Tuning a nanobody against an acylphosphatase

The target is acylphosphatase from Methanoregula sp.: MMRATLVATGKVQGVGYRQFVSVCAHNHGLHGTVQNMPDGSVQIIAEGSLAALDEFARLVWAHGEPEILVDGMQITQGEATGEFKGFWVKW

The starting nanobody, numbered sequentially along its chain, is: QVQLVESGGGLVQAGGSLRLACIASGRTDTIYEMAWFRQAPGKEREFVAAIGLLGALTYYGESVKGRFTISRDNAKNTVYLQMNRLKPEDTAVYFCAAGRPSYSDPYLPESYEFWGQGTQVTVSS

Here is the predicted structure of the unmutated complex.
């Protein structure tokens, strides 16, 4: 079990991005959170298998979503803590 | 605004090994997939290997599968190609490439927006 922390930049707040990310995480059996950040970015913390995380990281660029524009992604990889029991949108 | 610089090329005898590196700089937060392609004189550019952002998803050309290993170290913004059991037909200029996630086919050169200048690998018989 691994953890990926992703910080997405672009037109990512107020456009349905957190809900989009939550759906992707559920579809891949990932646990964690997604949260708008004060600087306009979105932080995603996801835990699961490395293969699921790698595919998730591709999908959260939101290609094909007309309202969402991800123009950058910073990612940090580490070991899962197991602290998350689902995937939640945080405030 | 991404620059890719390859290193590690050279002359090696058949059966030998080389390790190529590609260091990415600039707006590296704009790329997801990184790859190696190669081009021998008079031939079309050939897909060698590709790797996803987290290093779990890897893809190989059929001619190199089992002999080459792609890996990445995101802390160093570097992708590696470990080339083992080299053959004279592996002689080519090896290019590093990087693409945005909106390009979904890792085997195609059109999926990659940024390219290095290449490093020569020569395998003598």
């Amino acid at each position: 079990m691994m953890r990926a922390t992703l910080v997405a930049t672009g037109k990512v707040q107020g456009v349905g991005y957190r809900q989009f990310v939550s759906v992707c995480a559920h579809n891949h059996g990932l646990h964690g959170t997604v949260q708008n950040m004060p600087d306009g970015s979105v932080q995603i913390i996801a835990e699961g298998s490395l293969a699921a995380l790698d595919e998730f990281a591709r999908l959260v660029w939101a290609h094909g979503e007309p309202e969402i524009l991800v123009d950058g992604m910073q990612i940090t990889q580490g070991e899962a803590t197991g602290e998350f029991k689902g995937f939640w949108v945080k405030w | 605004q991404v620059q890719l610089v390859e290193s590690g090329g050279g002359l090696v005898q058949a059966g030998g090994s080389l390790r190529l590196a590609c260091i990415a700089s600039g707006r590296t937060d704009t790329i997801y997939e990184m790859a190696w392609f190669r081009q021998a004189p008079g031939k079309e550019r050939e897909f060698v290997a590709a790797i996803g952002l987290l290093g779990a998803l890897t893809y190989y050309g059929e001619s190199v599968k089992g002999r080459f290993t792609i890996s990445r170290d995101n802390a160093k913004n570097t992708v590696y190609l470990q080339m083992n059991r080299l053959k004279p037909e592996d002689t080519a200029v090896y290019f590093c490439a990087a693409g945005r996630p909106s390009y979904s086919d890792p085997y195609l050169p059109e999926s990659y927006e940024f390219w290095g200048q290449g490093t020569q690998v020569t395998v003598s018989s």

All structures and binding changes here are a computational model's predictions, not measurements.

What happens with D29→V, which trades an acid in the binder's CDR1 for a small hydrophobic side chain?

Result: Predicted affinity rises sharply, and this variant becomes the current lead. D29 makes a backbone-to-backbone hydrogen bond with target M73, whereas valine has no steady contact. The gain seems to come from its neighbors: binder T30 now meets target I75, and binder I31 meets M73 and I75. Binder Y32 meanwhile lets go of target D54 and A57, suggesting that the loop resettles onto a hydrophobic patch.

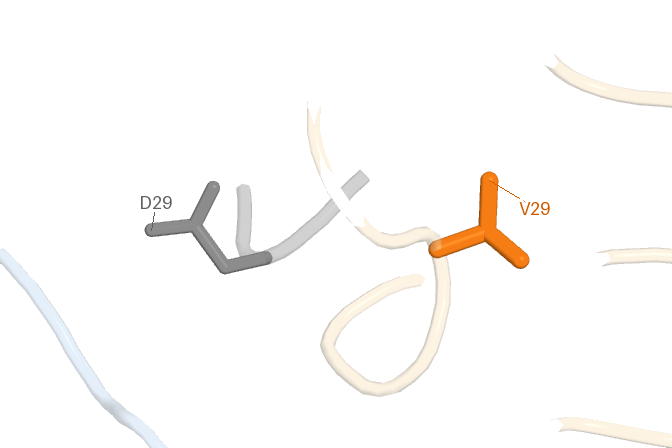
D29→V, with the old binder overlaid on the new pose, the old side chain gray and the new orange; target residues, blue elsewhere, are too distant to appear. Here and below, any dashes link polar atoms that lie close in one sampled model; the description keeps to bonds found in a majority of the models.

How does P101→F, an aromatic substitution in CDR3, fare?

Result: It is predicted to bind much more weakly. Proline rests against target R58 and W61, and its backbone hydrogen-bonds to target H63. Phenylalanine keeps only W61, and CDR1 loses some contact too. Proline's rigid ring may hold the loop in a useful shape.

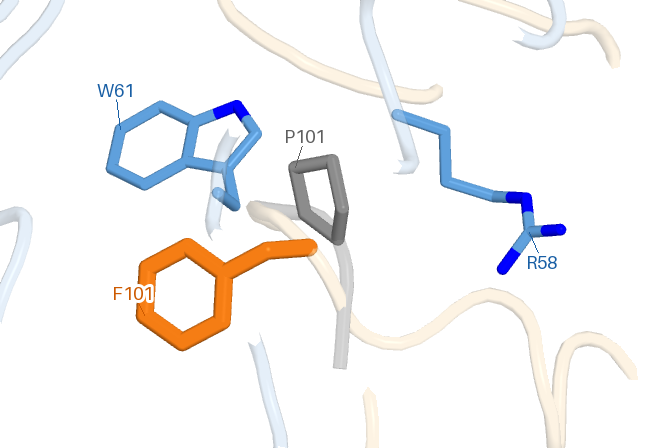
P101→F with target R58 and W61.

Next door, what does R100→Y do?

Result: It is expected to hurt binding. Either side chain touches target W61, but with tyrosine, binder I31 leaves target I75 and binder framework residue N74 loses its hydrogen bond to target Q77. These distant losses suggest a shift in how the nanobody sits.

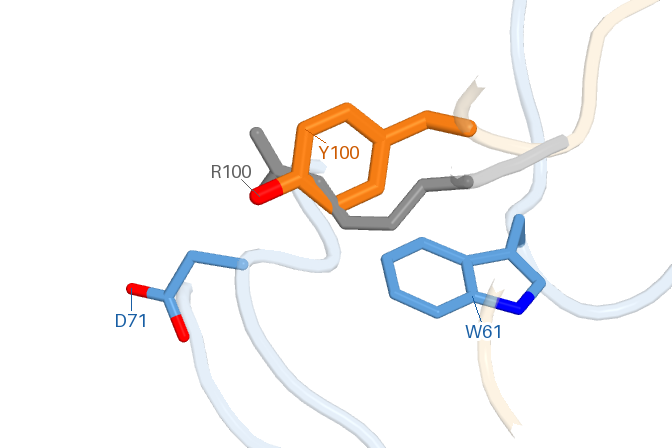
R100→Y with target W61 and D71.

In CDR2, what follows from L57→F?

Result: Predicted affinity is about the same. Leucine lies against target D54 and E55 and bonds to D54 through its backbone. Phenylalanine gives up that hydrogen bond and touches target A51 and D54, apparently an even trade.

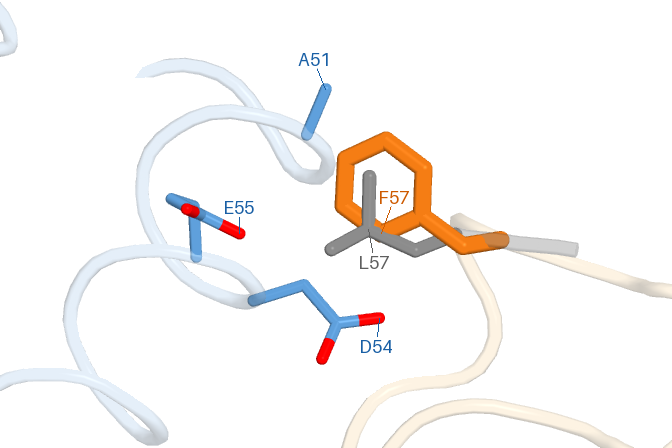
L57→F with target A51, D54 and E55.

And a polar residue at the same spot, L57→N?

Result: Predicted binding holds steady, so leucine stays. Asparagine preserves the backbone bond and contact with target D54 but loses E55. The side chain here seems to matter little.

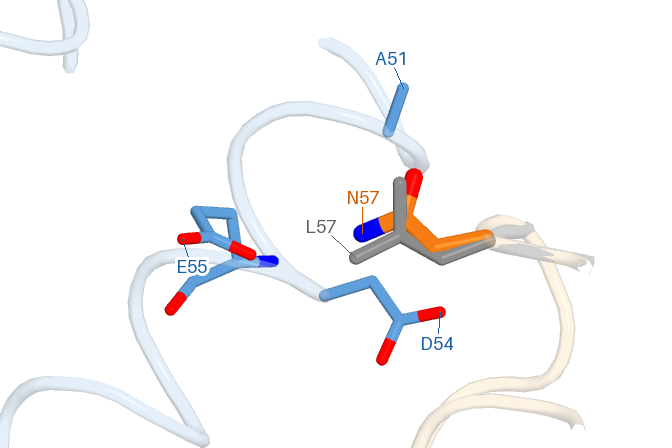
L57→N with target A51, D54 and E55.

What if E33→P puts a proline in CDR1?

Result: This is predicted to destabilize the complex. Glutamate forms a salt bridge with target R58, while uncharged proline finds no lasting partner. Nearby contacts reshuffle, with binder T30 moving from target I75 to W61, so both the missing charge and an altered loop may contribute.

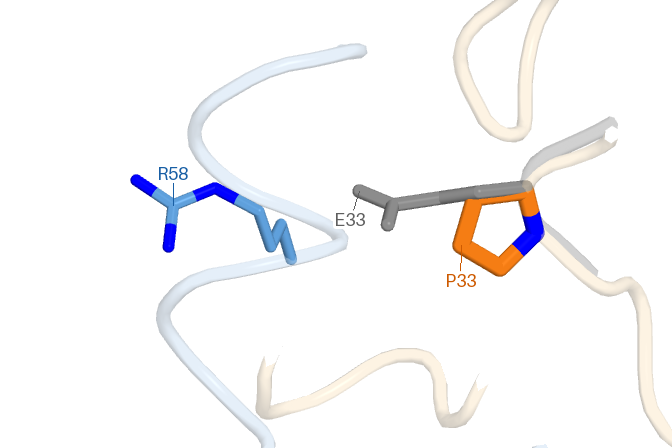
E33→P with target R58.

Does removing a methyl group from CDR1 with T30→S matter?

Result: It is expected to make little difference, and threonine is retained. Threonine leans on target I75, which serine only grazes, so that particular contact seems to add little.

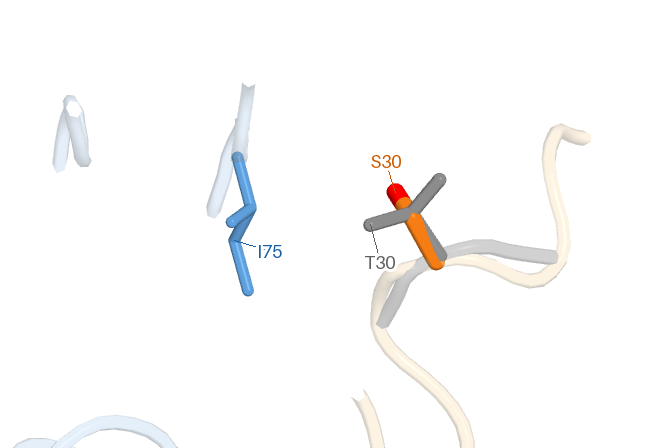
T30→S with target I75.

What comes of L53→W, placing the largest side chain in the binder's CDR2?

Result: Predicted affinity falls steeply. Binder L53 sits against target A57, with its backbone hydrogen-bonded to target D54. With tryptophan, the model finds no reliable way to place the nanobody. Crowding is plausible, but there are no dependable contacts to confirm it.

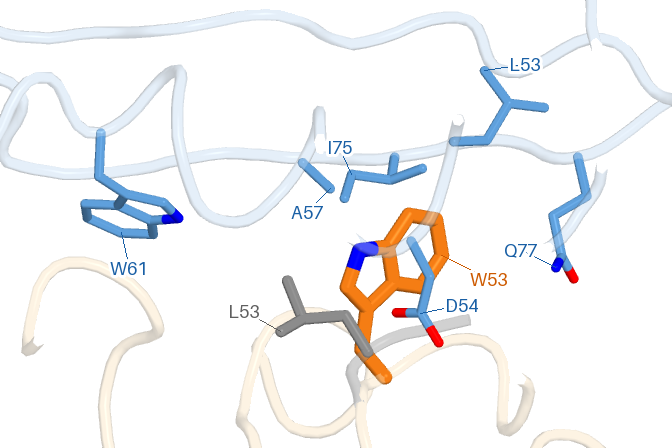
Binder L53→W with the target's own L53, D54, A57, W61, I75 and Q77.

What about removing that side chain with L53→G?

Result: This is also predicted to diminish binding greatly, and the complex has no trustworthy arrangement. Glycine offers no side chain to target A57 and may loosen the backbone that binds target D54.

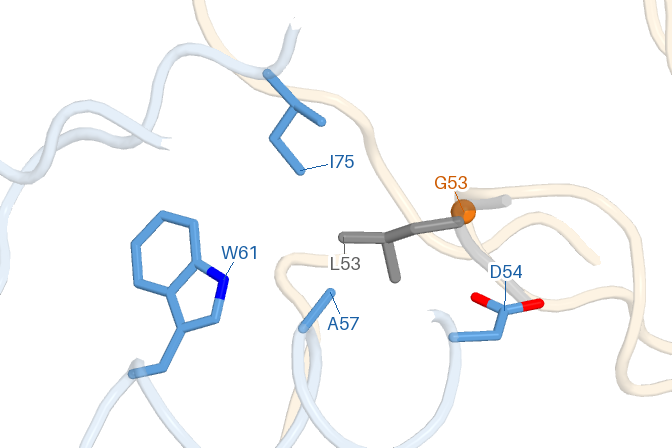
Binder L53→G with target D54, A57, W61 and I75.

How does a ring with a hydroxyl, L53→Y, compare with the current lead?

Result: The variant is predicted to bind more weakly. Tyrosine keeps leucine's contacts, reaches target R58 and I75, and hydrogen-bonds to target W61, while binder R100 gains a bond to the backbone of target D71. Yet binder T30 and I31 lose target I75 and M73, respectively. A richer set of contacts at one position can apparently cost more in a neighboring loop than it earns.

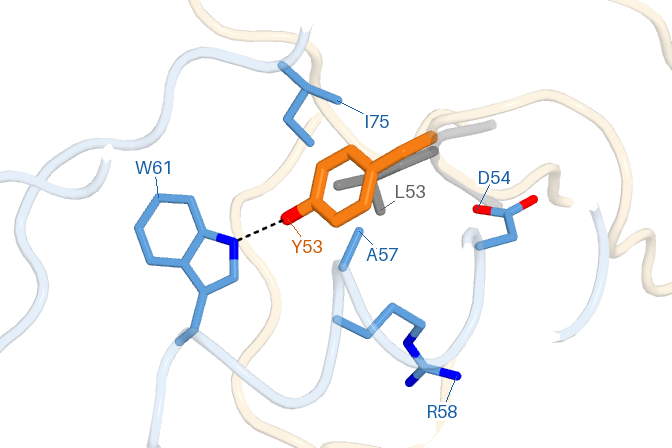
Binder L53→Y with target D54, A57, R58, W61 and I75.

What does a negative charge do there, in L53→D?

Result: It is expected to hurt badly, and no convincing binding mode emerges. Aspartate would replace a hydrophobic contact with a charge close to target D54, where repulsion is a reasonable guess.

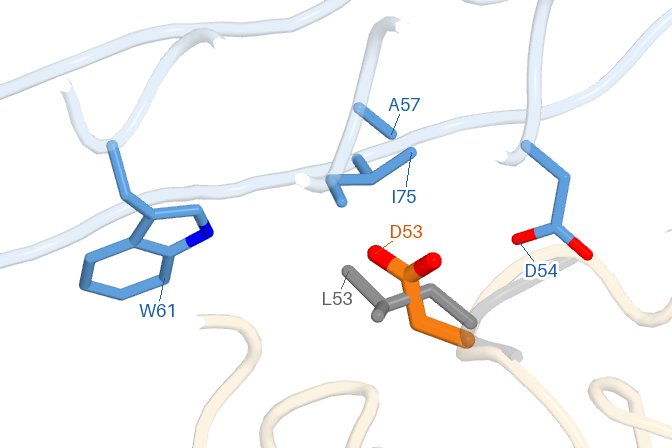
Binder L53→D, overlaid on the current lead's pose, with target D54, A57, W61 and I75.

Further along CDR2, what is the effect of G55→L?

Result: It is predicted to destabilize the complex severely. Glycine's backbone hydrogen-bonds to target D54, and the leucine variant cannot be placed with confidence. The turn may need backbone angles that glycine adopts easily, or it may lack room for a side chain this large.

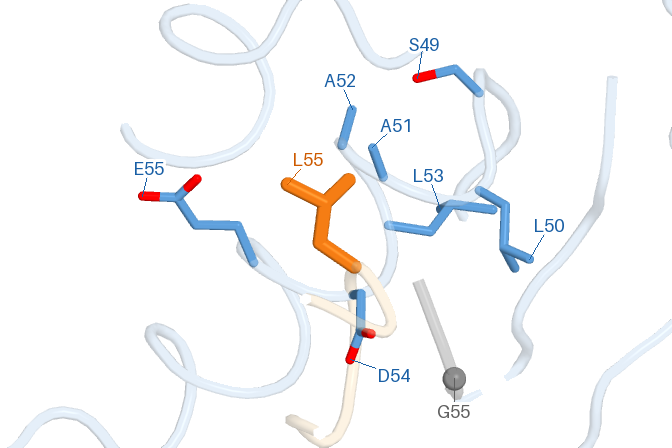
G55→L, overlaid on the current lead's pose, with target residues S49 through E55.

Back in CDR1, what happens when I31→T makes a hydrophobic residue smaller and more polar?

Result: It is predicted to boost binding greatly, and it joins D29→V in the current lead. Isoleucine touches target W61, M73 and I75. Threonine stays against I75, hydrogen-bonds to its backbone, and pairs backbone to backbone with M73. Binder T30 leaves I75 to touch W61 and bond to the M73 backbone, and binder L53 reaches I75. This target strand offers polar backbone groups as well as hydrophobic side chains, and threonine probably suits both.

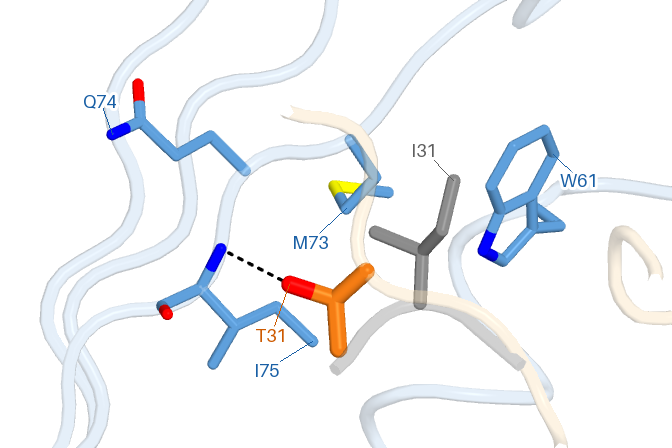
I31→T with target W61, M73, Q74 and I75.

How does leucine's isomer perform in the binder, as L53→I?

Result: Predicted affinity falls a long way. Isoleucine holds on to target D54 and A57 but misses I75. Binder T30 and T31 lose their hydrogen bonds to target M73, though T31 now rests against it, and T30 leaves target W61. Even moving a branch point seems enough to disturb CDR1.

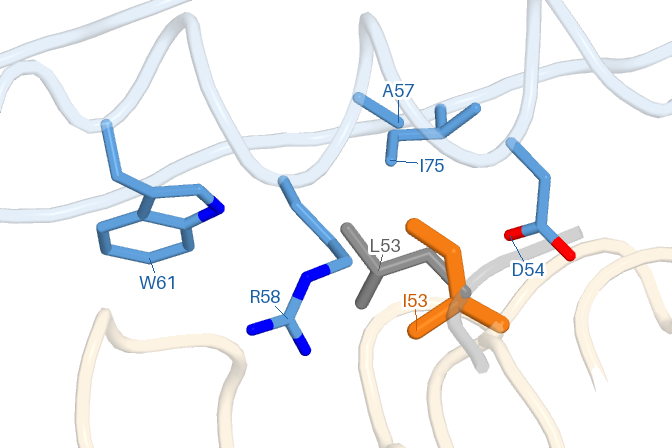
Binder L53→I with target D54, A57, R58, W61 and I75.

What does G52→S, adding a small hydroxyl side chain to CDR2, bring?

Result: The variant is predicted to bind more tightly and becomes the current lead. Glycine scarcely reaches target D54, whereas serine hydrogen-bonds to it. That bond appears to outweigh the losses: binder L57's backbone bond to D54, binder L53's contact with target I75, and binder E33's close fit against target R58, although their salt bridge survives.

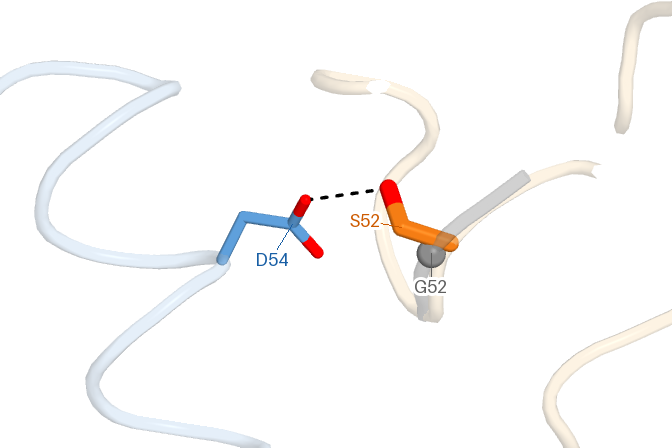
G52→S with target D54.

With serine beside it, how does the binder take L53→F?

Result: The substitution is predicted to diminish binding sharply. Leucine now touches target A57 and R58. Phenylalanine retains R58 and the backbone bond to target D54 but loses A57. A poorer fit against the helix is likely, though the contacts hardly explain so large a drop.

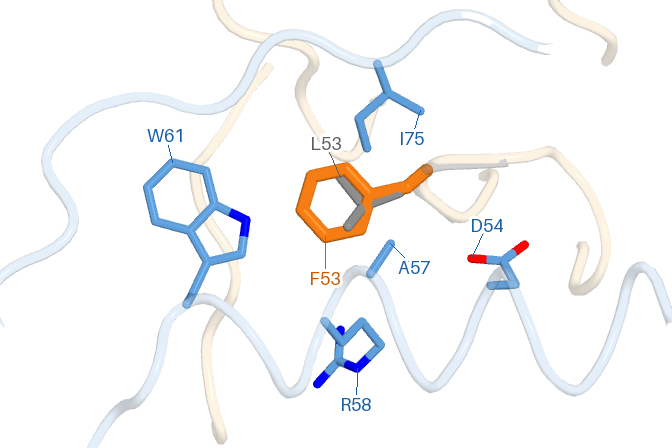
Binder L53→F with target D54, A57, R58, W61 and I75.

What if A56→Y enlarges another CDR2 residue?

Result: Predicted affinity is essentially unchanged, so alanine remains. Both residues touch target L50 and D54. Tyrosine adds target A51 but forfeits the backbone hydrogen bond to D54, and these changes may cancel.

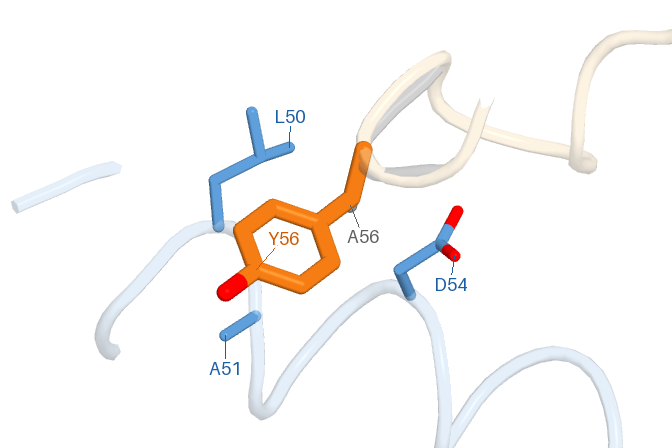
A56→Y with target L50, A51 and D54.

How does a small polar residue in CDR3, P101→N, work out?

Result: It is expected to hurt binding. Asparagine keeps the contact with target W61 and the backbone bond to H63, but it leaves target R58, which also loses its salt bridge with binder E33. Phenylalanine here loses R58 too, suggesting that proline helps keep this arginine engaged.

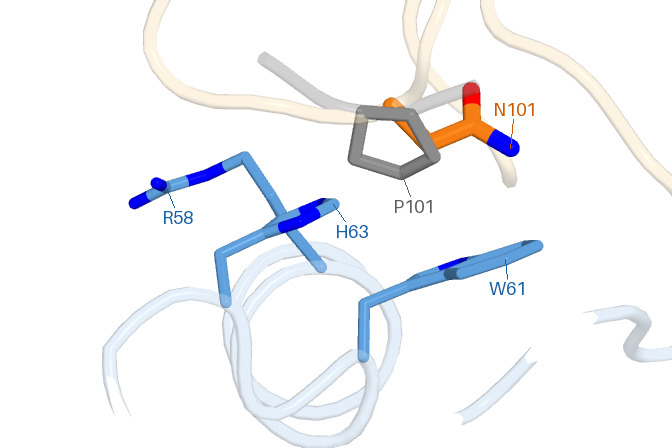
P101→N with target R58, W61 and H63.

The best design overall carries D29→V + I31→T + G52→S and is predicted to bind far more tightly than the starting nanobody: QVQLVESGGGLVQAGGSLRLACIASGRTVTTYEMAWFRQAPGKEREFVAAISLLGALTYYGESVKGRFTISRDNAKNTVYLQMNRLKPEDTAVYFCAAGRPSYSDPYLPESYEFWGQGTQVTVSS

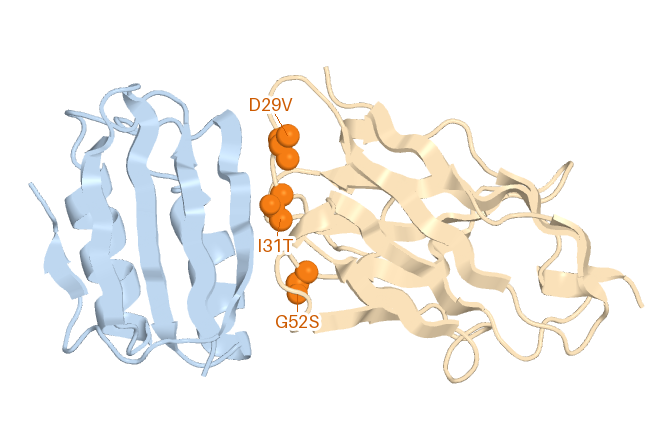
The whole final complex, with the target pale blue, the binder pale orange and the side chains that differ from the start as orange spheres.

What, then, does this target want from a binder? The predictions favor a CDR2 that surrounds the helix residue D54 of the target with hydrogen bonds, from a serine at binder position 52 and the backbones of binder L53, L54 and A56. Binder L54 also lays its hydrophobic side chain against target L53, I75 and Q77. Glycine is preferred over leucine at binder position 55, and leucine at 53 beats every replacement tried, whether aromatic, tiny, acidic or differently branched.

In CDR1, the predictions favor valine over aspartate at 29, apparently for its effect on the loop, and threonine at 31, which joins binder T30 in hydrogen-bonding to the target's strand from M73 to I75. Glutamate at 33 supplies the opposite charge for target R58. In CDR3, arginine at 100 lies against target W61, and proline at 101 engages target R58, W61 and H63, supported by binder S102 at R58 and Y103 at H63.

The changes to avoid are those that pull CDR1 off the strand, release target R58 or disturb the turn around target D54. Binder positions 56 and 57 tolerate the substitutions tried, but no added aromatic ring, there or elsewhere, raises predicted affinity.